# Side-chain replacements in an antibody Fv against GTP cyclohydrolase

The target was GTP cyclohydrolase from a Coxiellaceae bacterium.

Target sequence: MHMFIIELTYTQPIDIVEQWLASHKAYLQEHFASGEFIASGPKIPRDGGIIVCIADQKSIQALIEEDPFYQQGIAEFRVREFKVSRHHDALKRLVDSDSSA

Starting Fv, numbered sequentially along its heavy (H:) and light (L:) chains: VH: EVQLLESGGGLVQPGGSLRLSCAASGFTLSKYLISWVRQAPGKGLEWVSAISGVLGITYYADSVKGRFTISRDNSKNTLYLQMNSLRAEDTAVYYCAKIKIHPEKPGFWGQGTLVTVSS VL: DIQMTQSPSSLSASVGDRVTITCRASQSVEELLNWYQQKPGKAPKLLIYAANNLESGVPSRFSGSGSGTDFTLTISSLQPEDFATYYCQQVLEIPQTFGQGTKVEIK

Computed backbone of the complex, before any changes:
Amino acid sequence: MHMFIIELTYTQPIDIVEQWLASHKAYLQEHFASGEFIASGPKIPRDGGIIVCIADQKSIQALIEEDPFYQQGIAEFRVREFKVSRHHDALKRLVDSDSSA
Amino acid sequence: EVQLLESGGGLVQPGGSLRLSCAASGFTLSKYLISWVRQAPGKGLEWVSAISGVLGITYYADSVKGRFTISRDNSKNTLYLQMNSLRAEDTAVYYCAKIKIHPEKPGFWGQGTLVTVSS
Amino acid sequence: DIQMTQSPSSLSASVGDRVTITCRASQSVEELLNWYQQKPGKAPKLLIYAANNLESGVPSRFSGSGSGTDFTLTISSLQPEDFATYYCQQVLEIPQTFGQGTKVEIK
Repeated sequence: MHMFIIELTYTQPIDIVEQWLASHKAYLQEHFASGEFIASGPKIPRDGGIIVCIADQKSIQALIEEDPFYQQGIAEFRVREFKVSRHHDALKRLVDSDSSA
Repeated sequence: EVQLLESGGGLVQPGGSLRLSCAASGFTLSKYLISWVRQAPGKGLEWVSAISGVLGITYYADSVKGRFTISRDNSKNTLYLQMNSLRAEDTAVYYCAKIKIHPEKPGFWGQGTLVTVSS
Repeated sequence: DIQMTQSPSSLSASVGDRVTITCRASQSVEELLNWYQQKPGKAPKLLIYAANNLESGVPSRFSGSGSGTDFTLTISSLQPEDFATYYCQQVLEIPQTFGQGTKVEIK
């Protein structure tokens, strides 16, 4: 199973970021609900954010392009893919590949 | 044209079983979290169960855990709710729904199907 | 689970009145709250999503506000077709729970 780290780095002032934060959170929740997103949060210090997700290589760019922060030029996006070789037991349901149902 | 259409409701005795279907047209069920929501006569809306799109992870309200099973058949674009050990308090109209969250993603409710559990 | 409490449970109003319905969450749901209208025998109809976004085709007399734990649905000038039951729903976490409903009746 492959996962992606999506790193956002803000390119606009924090007051602009905050104007669009609600739509960004709605975008995140849509994909948490559908199961693509596993975790997300602001970086420390807050110059952007991180999204941890499960997607395939074909779909990762489309997923990024749905983000209001991408659409409005509020952040730069960097993507790192990795293969999950080990995981905590609490994540077992996410790692199990029973998606054929 | 996007639609969700529930079927399979009916009259059943306590302890019986029933399987509800929710057929989707105009969109792919397996892309989204799809929920069953029910409404007992004269009562409010109650979330019952959901299945996530990407991983197919299933979720249940405590009131139905162990008795109801949500599933889907992606080749038929259809969601199911298998209801076992039915009780009078399971009497309700059952809706399937994609809950609206993001402006660019859909939100749809079916028309509902009535399940009546009585002697 | 996040508990959603609506106020009032019912209200009586006249055509043209400003109506305000509130919804309180037991913990923050951010802006992730929907409002629905339901008429007898019908499926719920989405009015407002993500606290303050008007669904397409919904009249502009409906508006939503709030974030965190306290949310408000406002009908600026009540119309005859607005007599219905209204529900809030948090959509942050599973179970995506509903408020108990607010019945709006003609005076």

All structures and binding outcomes here were predicted from models of the complex, and none was measured.

## Arginine in place of H:Lys105, glycine in place of L:Glu31

This mutant ranked far lower than the starting Fv, which remained the parent sequence. H:Lys105 in CDR-H3 had rested on target Glu30 and formed a salt bridge with target Glu66, while L:Glu31 in CDR-L1 lay against target Ala22. The mutant had no reliable placement on the target. Glycine may have loosened CDR-L1, but the effects of the replacements could not be separated.

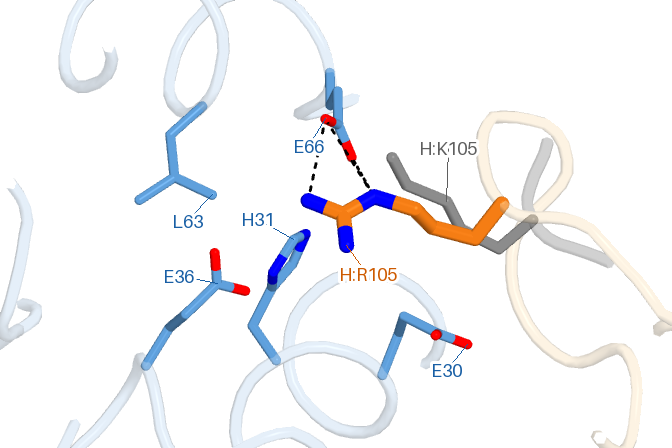
Arginine (orange, new) in place of H:Lys105 (gray, old), with target Glu30, His31, Glu36 and Glu66 in blue. These views use one predicted model apiece and draw its polar contacts as dashes; the discussion ignores those that don't recur across predictions.

## Serine in place of H:Gly56, isoleucine in place of L:Leu32

Predicted affinity increased, and this mutant became the parent sequence. Isoleucine in CDR-L1 covered target Ala26 and Gln29 just as leucine had. Neither glycine nor serine at H:56 in CDR-H2 held a lasting contact, and L:Glu30 lost its packing against target Lys25. The contacts did not explain the gain.

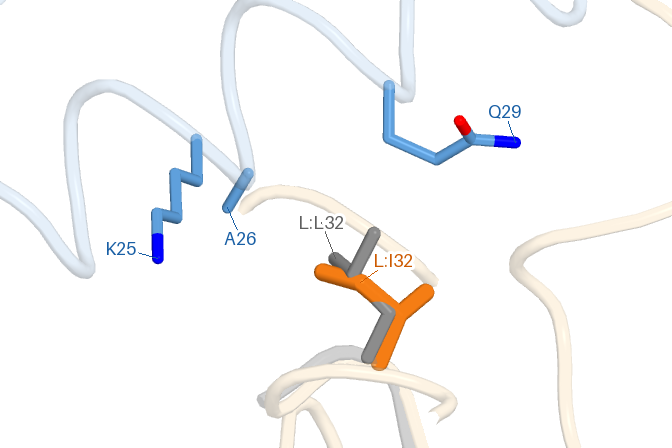
Isoleucine in place of L:Leu32, beside target Lys25, Ala26 and Gln29.

## Glycine in place of H:Tyr32, arginine in place of H:Leu55

The result was a large predicted loss, and both replacements were dropped. H:Tyr32 in CDR-H1 had only grazed target Glu30 and Ser34. H:Leu55 in CDR-H2 had nestled against target Gly35, Ile54 and Ser97, its backbone hydrogen-bonded to that serine. No dependable complex emerged. Removing the ring may have left CDR-H1 unsupported, or a long, charged arginine may have suited the partly nonpolar patch poorly.

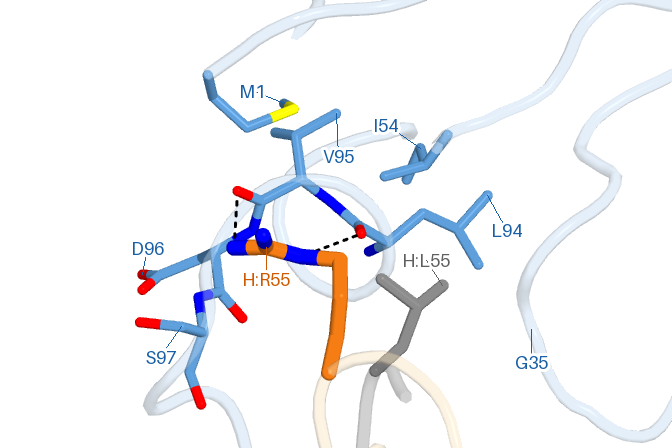
Arginine in place of H:Leu55, near target Gly35, Ile54, Leu94 and Ser97.

## Glutamine in place of L:Glu31, phenylalanine in place of L:Gln96

This pair gave a better predicted binder and was carried forward. The glutamate had brushed target Lys25, whereas glutamine brushed target Ala22. In CDR-L3, phenylalanine just reached target Gln29 from a position that had made no consistent contact. Such faint contacts explained little, although the ring might have firmed up the junction of the variable domains, where this position usually lies.

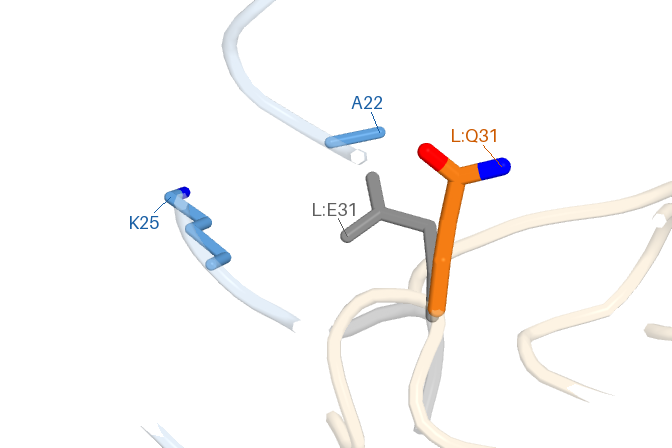
Glutamine in place of L:Glu31, with target Ala22 and Lys25.

## Proline in place of H:Lys31, phenylalanine in place of H:Tyr32 and H:Leu33

Predicted binding was reduced, so the parent sequence stayed. These CDR-H1 positions kept their partners: H:31 skimmed target Ser34, H:32 skimmed target Glu30 and Ser34, and H:33 sat on target Ala33. The larger side chain at H:33 thus reached nothing new. The cause of the loss was not visible in the contacts, though proline could have strained the loop.

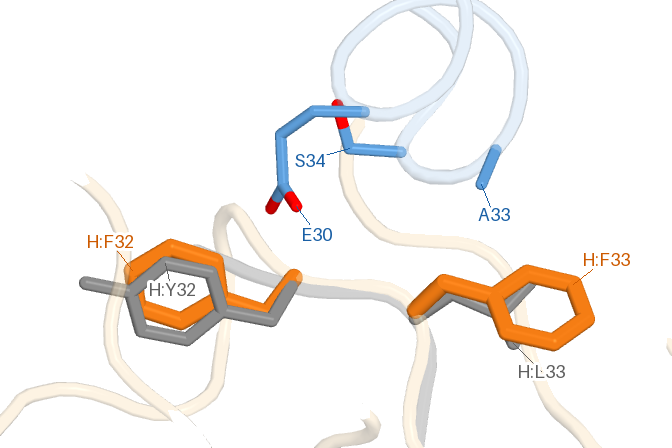
Phenylalanine in place of both H:Leu33 and H:Tyr32, near target Glu30, Ala33 and Ser34.

## Phenylalanine in place of H:Tyr32 and L:Leu92

The mutant ranked lower and was set aside. H:Phe32 stayed in light contact with target Glu30 and Ser34, and L:Phe92 in CDR-L3 preserved the backbone hydrogen bond to target Gln29. Either the missing tyrosine hydroxyl or the added light-chain bulk could have mattered, but the contacts did not say which.

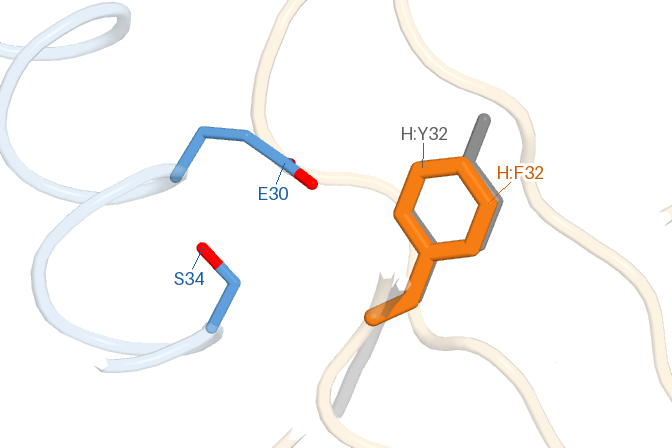
Phenylalanine in place of H:Tyr32, beside target Glu30 and Ser34.

## Arginine in place of H:Tyr32, isoleucine in place of H:Val54

Predicted affinity decreased sharply, and neither replacement was kept. H:Val54 in CDR-H2 had shared a main-chain hydrogen bond with target Ser34 and leaned on target Glu36, while H:Tyr32 lay at the fringe of target Glu30. Arginine might seem a natural partner for Glu30, but the mutant could not be positioned with confidence, leaving no evidence for such a salt bridge.

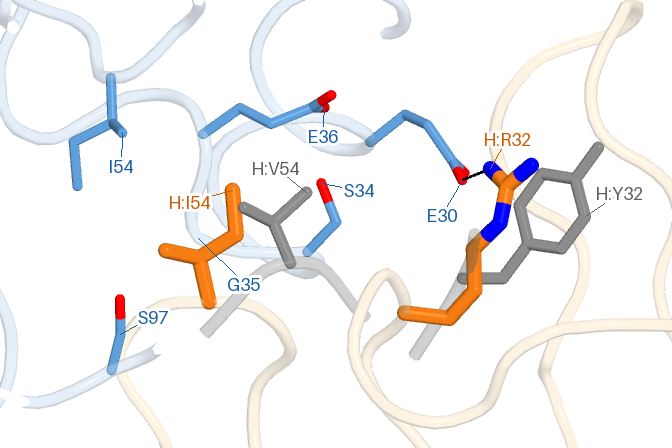
Isoleucine in place of H:Val54 and arginine in place of H:Tyr32, with target Glu30, Ser34 and Glu36.

## Serine in place of H:Val54, arginine in place of H:Glu104

This was a much poorer predicted binder than the parent sequence, which was retained. Serine lost valine's main-chain bond to target Ser34 and its packing on target Glu36, only grazing target Ser34 and Ser97. In CDR-H3, arginine still hydrogen-bonded to target Gln71, but H:His102 slipped off target Ala26. Valine's branched side chain had plausibly helped hold the CDR-H2 backbone in bonding position.

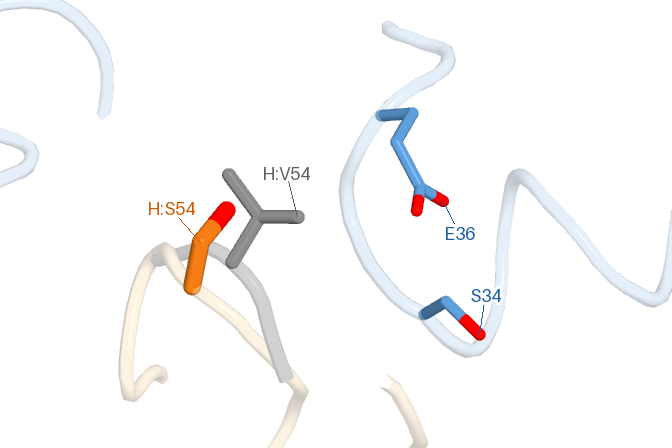
Serine in place of H:Val54, next to target Ser34 and Glu36.

## Glycine in place of H:Ser52, isoleucine in place of L:Phe96

A predicted loss followed, and the mutant was discarded. Glycine in CDR-H2 made the same marginal contacts with target Ala33 and Ser34 as serine, while isoleucine gave up phenylalanine's faint touch on target Gln29. With so little altered at the interface, a looser loop or poorer packing within the Fv was a possible cause.

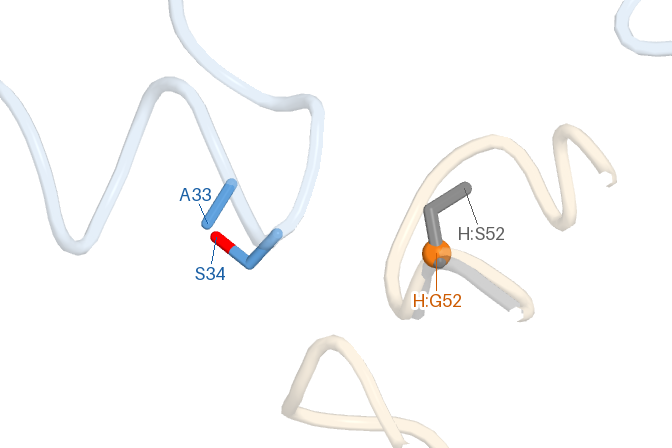
Glycine in place of H:Ser52, with target Ala33 and Ser34.

## Arginine in place of H:Lys98, leucine in place of L:Val91, isoleucine in place of L:Leu92

Predicted binding was greatly reduced, leaving the parent sequence as it was. H:Lys98 in CDR-H3 had formed a salt bridge with target Glu30, and both CDR-L3 residues had hydrogen-bonded to target Gln29 through their backbones. The mutant gave no trustworthy binding mode. Each replacement preserved charge or hydrophobic character, which suggested that exact shape mattered at one or more of these positions.

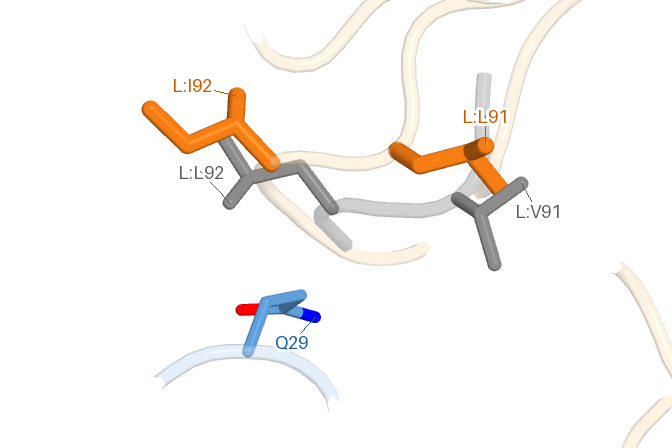
Leucine in place of L:Val91 and isoleucine in place of L:Leu92, beside target Gln29.

## Histidine in place of H:Tyr32, valine in place of H:Ile57

This mutant ranked far lower and was not retained. H:Ile57 in CDR-H2 had lain against target Arg93, and H:Tyr32 had brushed target Glu30 and Ser34. The new complex was too uncertain to read. Valine's shorter reach or histidine's smaller, more polar ring could have been responsible.

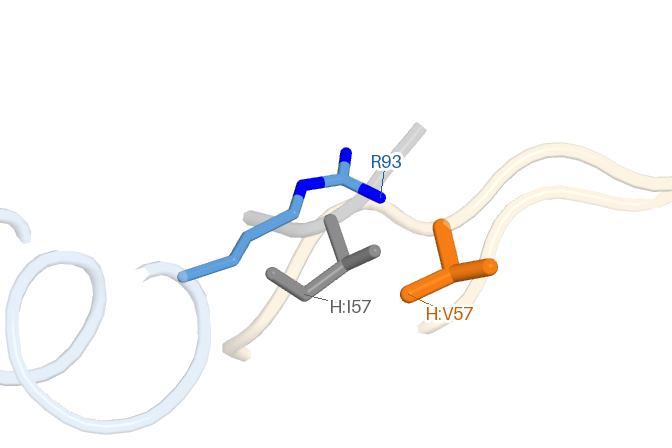
Valine in place of H:Ile57, next to target Arg93.

## Proline in place of H:Glu104, arginine in place of H:Lys105, lysine in place of H:Pro106

Predicted binding was improved, and all three CDR-H3 replacements entered the parent sequence. Proline traded the hydrogen bond to target Gln71 for packing against target Glu66. Arginine kept lysine's contacts with target Glu30 and Glu66, packed against and hydrogen-bonded to target His31, and added a salt bridge to target Glu36. H:106 had no stable partner before or after.

The backbones of H:Ile101 and H:His102 gained hydrogen bonds to target Glu30, although that histidine no longer packed against it. H:Val54 took over target Ile54 from H:Leu55, and H:Thr58 lost its backbone bond to target Arg93.

Arginine's broad guanidinium group can engage several partners, and removing a glutamate probably also suited this acidic patch. The same arginine had been part of a large predicted loss in the first mutant, so its value may have depended on the accompanying replacements.

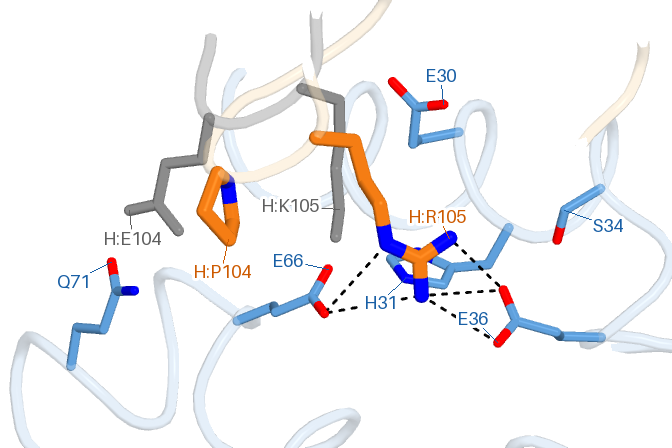
Arginine in place of H:Lys105 and proline in place of H:Glu104, among target Glu30, His31, Glu36, Glu66 and Gln71.

## Glycine in place of H:Ser52, glutamine in place of H:Gly53, lysine in place of H:Arg105

Predicted affinity decreased steeply, and the parent sequence stood. H:Gly53 had bonded main chain to main chain with target Ser34, which H:Ser52 touched lightly, and H:Arg105 had bridged target Glu36 and Glu66. No convincing arrangement was found for the mutant. Glutamine may have crowded a close backbone approach, and lysine may have been unable to sustain arginine's network.

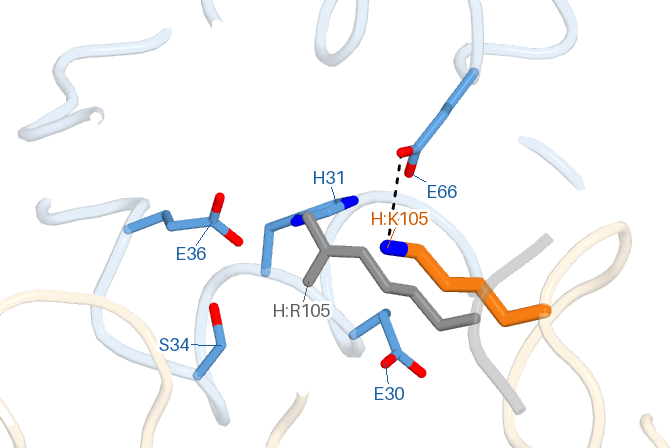
Lysine in place of H:Arg105, with target Glu30, His31, Glu36 and Glu66.

## Valine in place of L:Ile32, threonine in place of L:Phe96

These replacements made a far poorer predicted binder and were dropped. Isoleucine had covered target Ala26 and Gln29, but valine merely skimmed Gln29. Threonine lost phenylalanine's slight contact with that same residue. Shrinking both side chains probably left the light chain underpacked against the target helix.

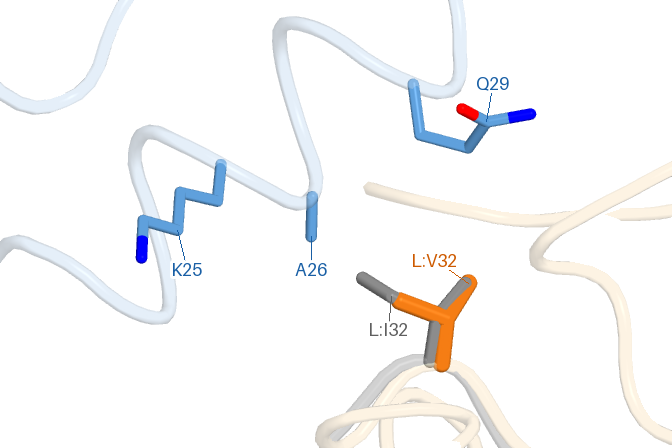
Valine in place of L:Ile32, near target Lys25, Ala26 and Gln29.

## Histidine in place of H:Ile101, leucine in place of H:His102, threonine in place of L:Val91

The predicted loss was large, and nothing was carried forward. H:Ile101 had pressed on target Gln29 and Glu30, and H:His102 on target Ala26, Tyr27 and Pro68. Both backbones had bonded to target Glu30, and that of L:Val91 to target Gln29. The mutant's placement was unreliable. Making nonpolar positions polar while removing a ring may have spoiled the fit along the helix.

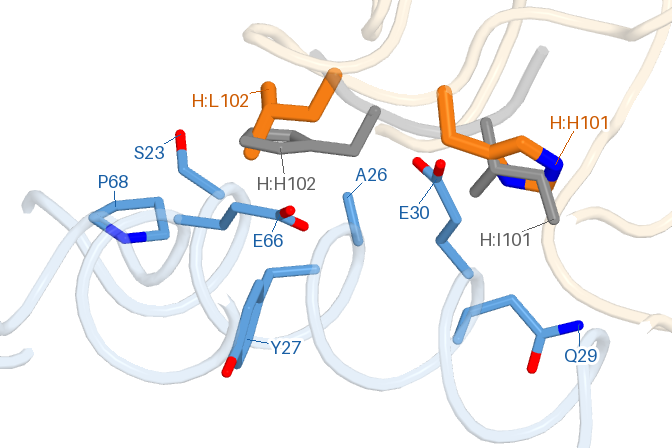
Leucine in place of H:His102 and histidine in place of H:Ile101, with target Ala26, Tyr27, Gln29, Glu30 and Pro68.

## Serine in place of H:Leu55, tyrosine in place of H:His102

This mutant ranked higher and became the parent sequence. Leucine had lain against target Gly35, Ile38 and Leu94. Of these, serine kept only Leu94, but it added hydrogen bonds to that residue's backbone and to target Ser97. Tyrosine preserved histidine's contacts and extended to target Ser23, while L:Gln31 settled onto target Ala22.

A small hydroxyl side chain seemed to suit the polar groups near target Leu94, and a longer ring the surface between target Ser23 and Pro68. Either or both could have produced the gain.

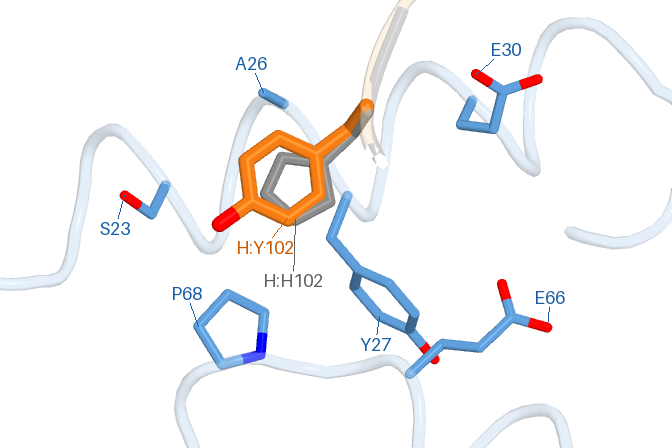
Tyrosine in place of H:His102, among target Ser23, Ala26, Tyr27, Glu30 and Pro68.

## Threonine in place of H:Tyr32, lysine in place of H:Ile101

Predicted binding was strongly reduced, so both replacements were discarded. H:Tyr32 had only brushed target Ser34, whereas H:Ile101 had fitted against target Gln29 and Glu30. No credible complex was obtained. Despite the nearby glutamate, lysine may have been a poor substitute for compact nonpolar packing, though losing the tyrosine could equally have been the cause.

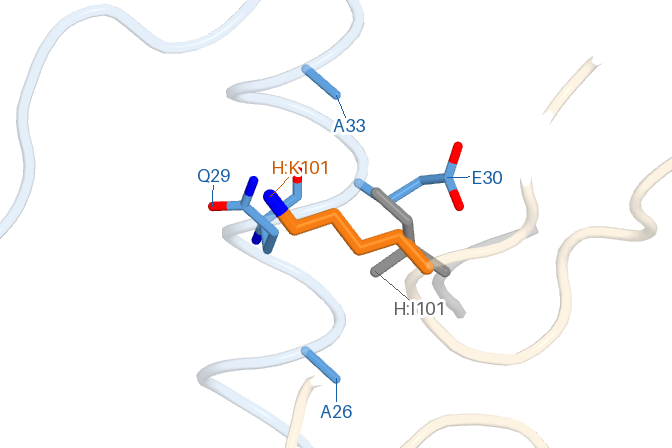
Lysine in place of H:Ile101, overlaid on the parent complex near target Ala26, Gln29, Glu30 and Ala33.

## Isoleucine in place of H:Pro104 and L:Leu92

The mutant ranked far lower than the parent sequence and was not kept. H:104 still rested on target Glu66, and L:92 still bonded to target Gln29. However, H:Ile101 and H:Tyr102 lost their backbone bonds to target Glu30, and the tyrosine left target Ser23 while gaining a hydrogen bond to the backbone of target Glu66. Proline's rigidity may have held CDR-H3 in register, although the light-chain replacement could also have contributed.

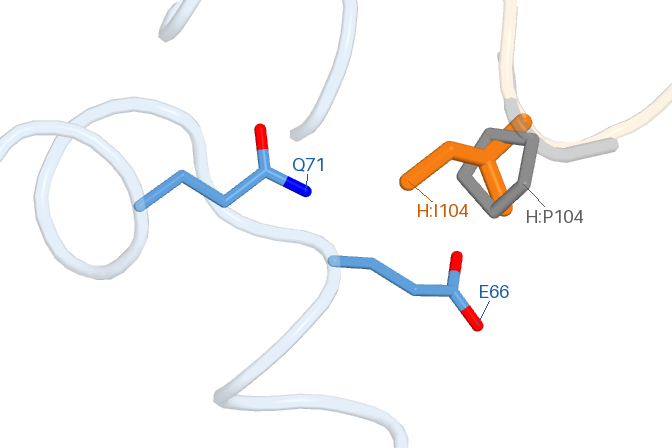
Isoleucine in place of H:Pro104, beside target Glu66 and Gln71.

## The final sequence and what the predictions favored

The best design was the mutant that introduced H:Ser55 and H:Tyr102. It also carried H:Ser56, H:Pro104, H:Arg105, H:Lys106, L:Gln31, L:Ile32 and L:Phe96. It ranked far higher than the starting Fv, and its interface was predicted with confidence.

Final sequence: VH: EVQLLESGGGLVQPGGSLRLSCAASGFTLSKYLISWVRQAPGKGLEWVSAISGVSSITYYADSVKGRFTISRDNSKNTLYLQMNSLRAEDTAVYYCAKIKIYPPRKGFWGQGTLVTVSS VL: DIQMTQSPSSLSASVGDRVTITCRASQSVEQILNWYQQKPGKAPKLLIYAANNLESGVPSRFSGSGSGTDFTLTISSLQPEDFATYYCQQVLEIPFTFGQGTKVEIK

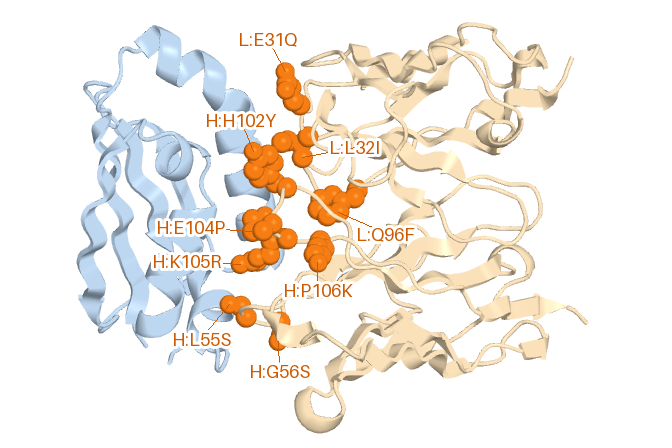
The whole final complex, with the target in pale blue, the binder in pale orange and side chains that differ from the start as orange spheres.

The predictions favored a CDR-H3 that met the target's acidic patch with positive charge: H:Lys98 at Glu30, and H:Arg105 between Glu36 and Glu66, next to a rigid H:Pro104. Along the target helix from Ala22 to Ser34, they favored nonpolar H:Ile101, H:Leu33 and L:Ile32, an aromatic H:Tyr102, and backbone bonds from L:Val91 and L:Leu92 to Gln29. In CDR-H2, the favored arrangement had tiny H:Gly53 and branched H:Val54 paired with the backbone of target Ser34, with small, polar H:Ser55 at target Leu94 and Ser97, and nonpolar H:Ile57 at target Arg93 and Leu94.

The predictions argued against adding bulk at H:53, making H:54 or H:101 polar, shrinking L:32 and L:96, or altering L:91 and L:92. Every mutant lacking H:Tyr32 also ranked lower, although that residue hardly met the target. Because replacements always came in groups, these preferences applied most firmly to the combinations tried.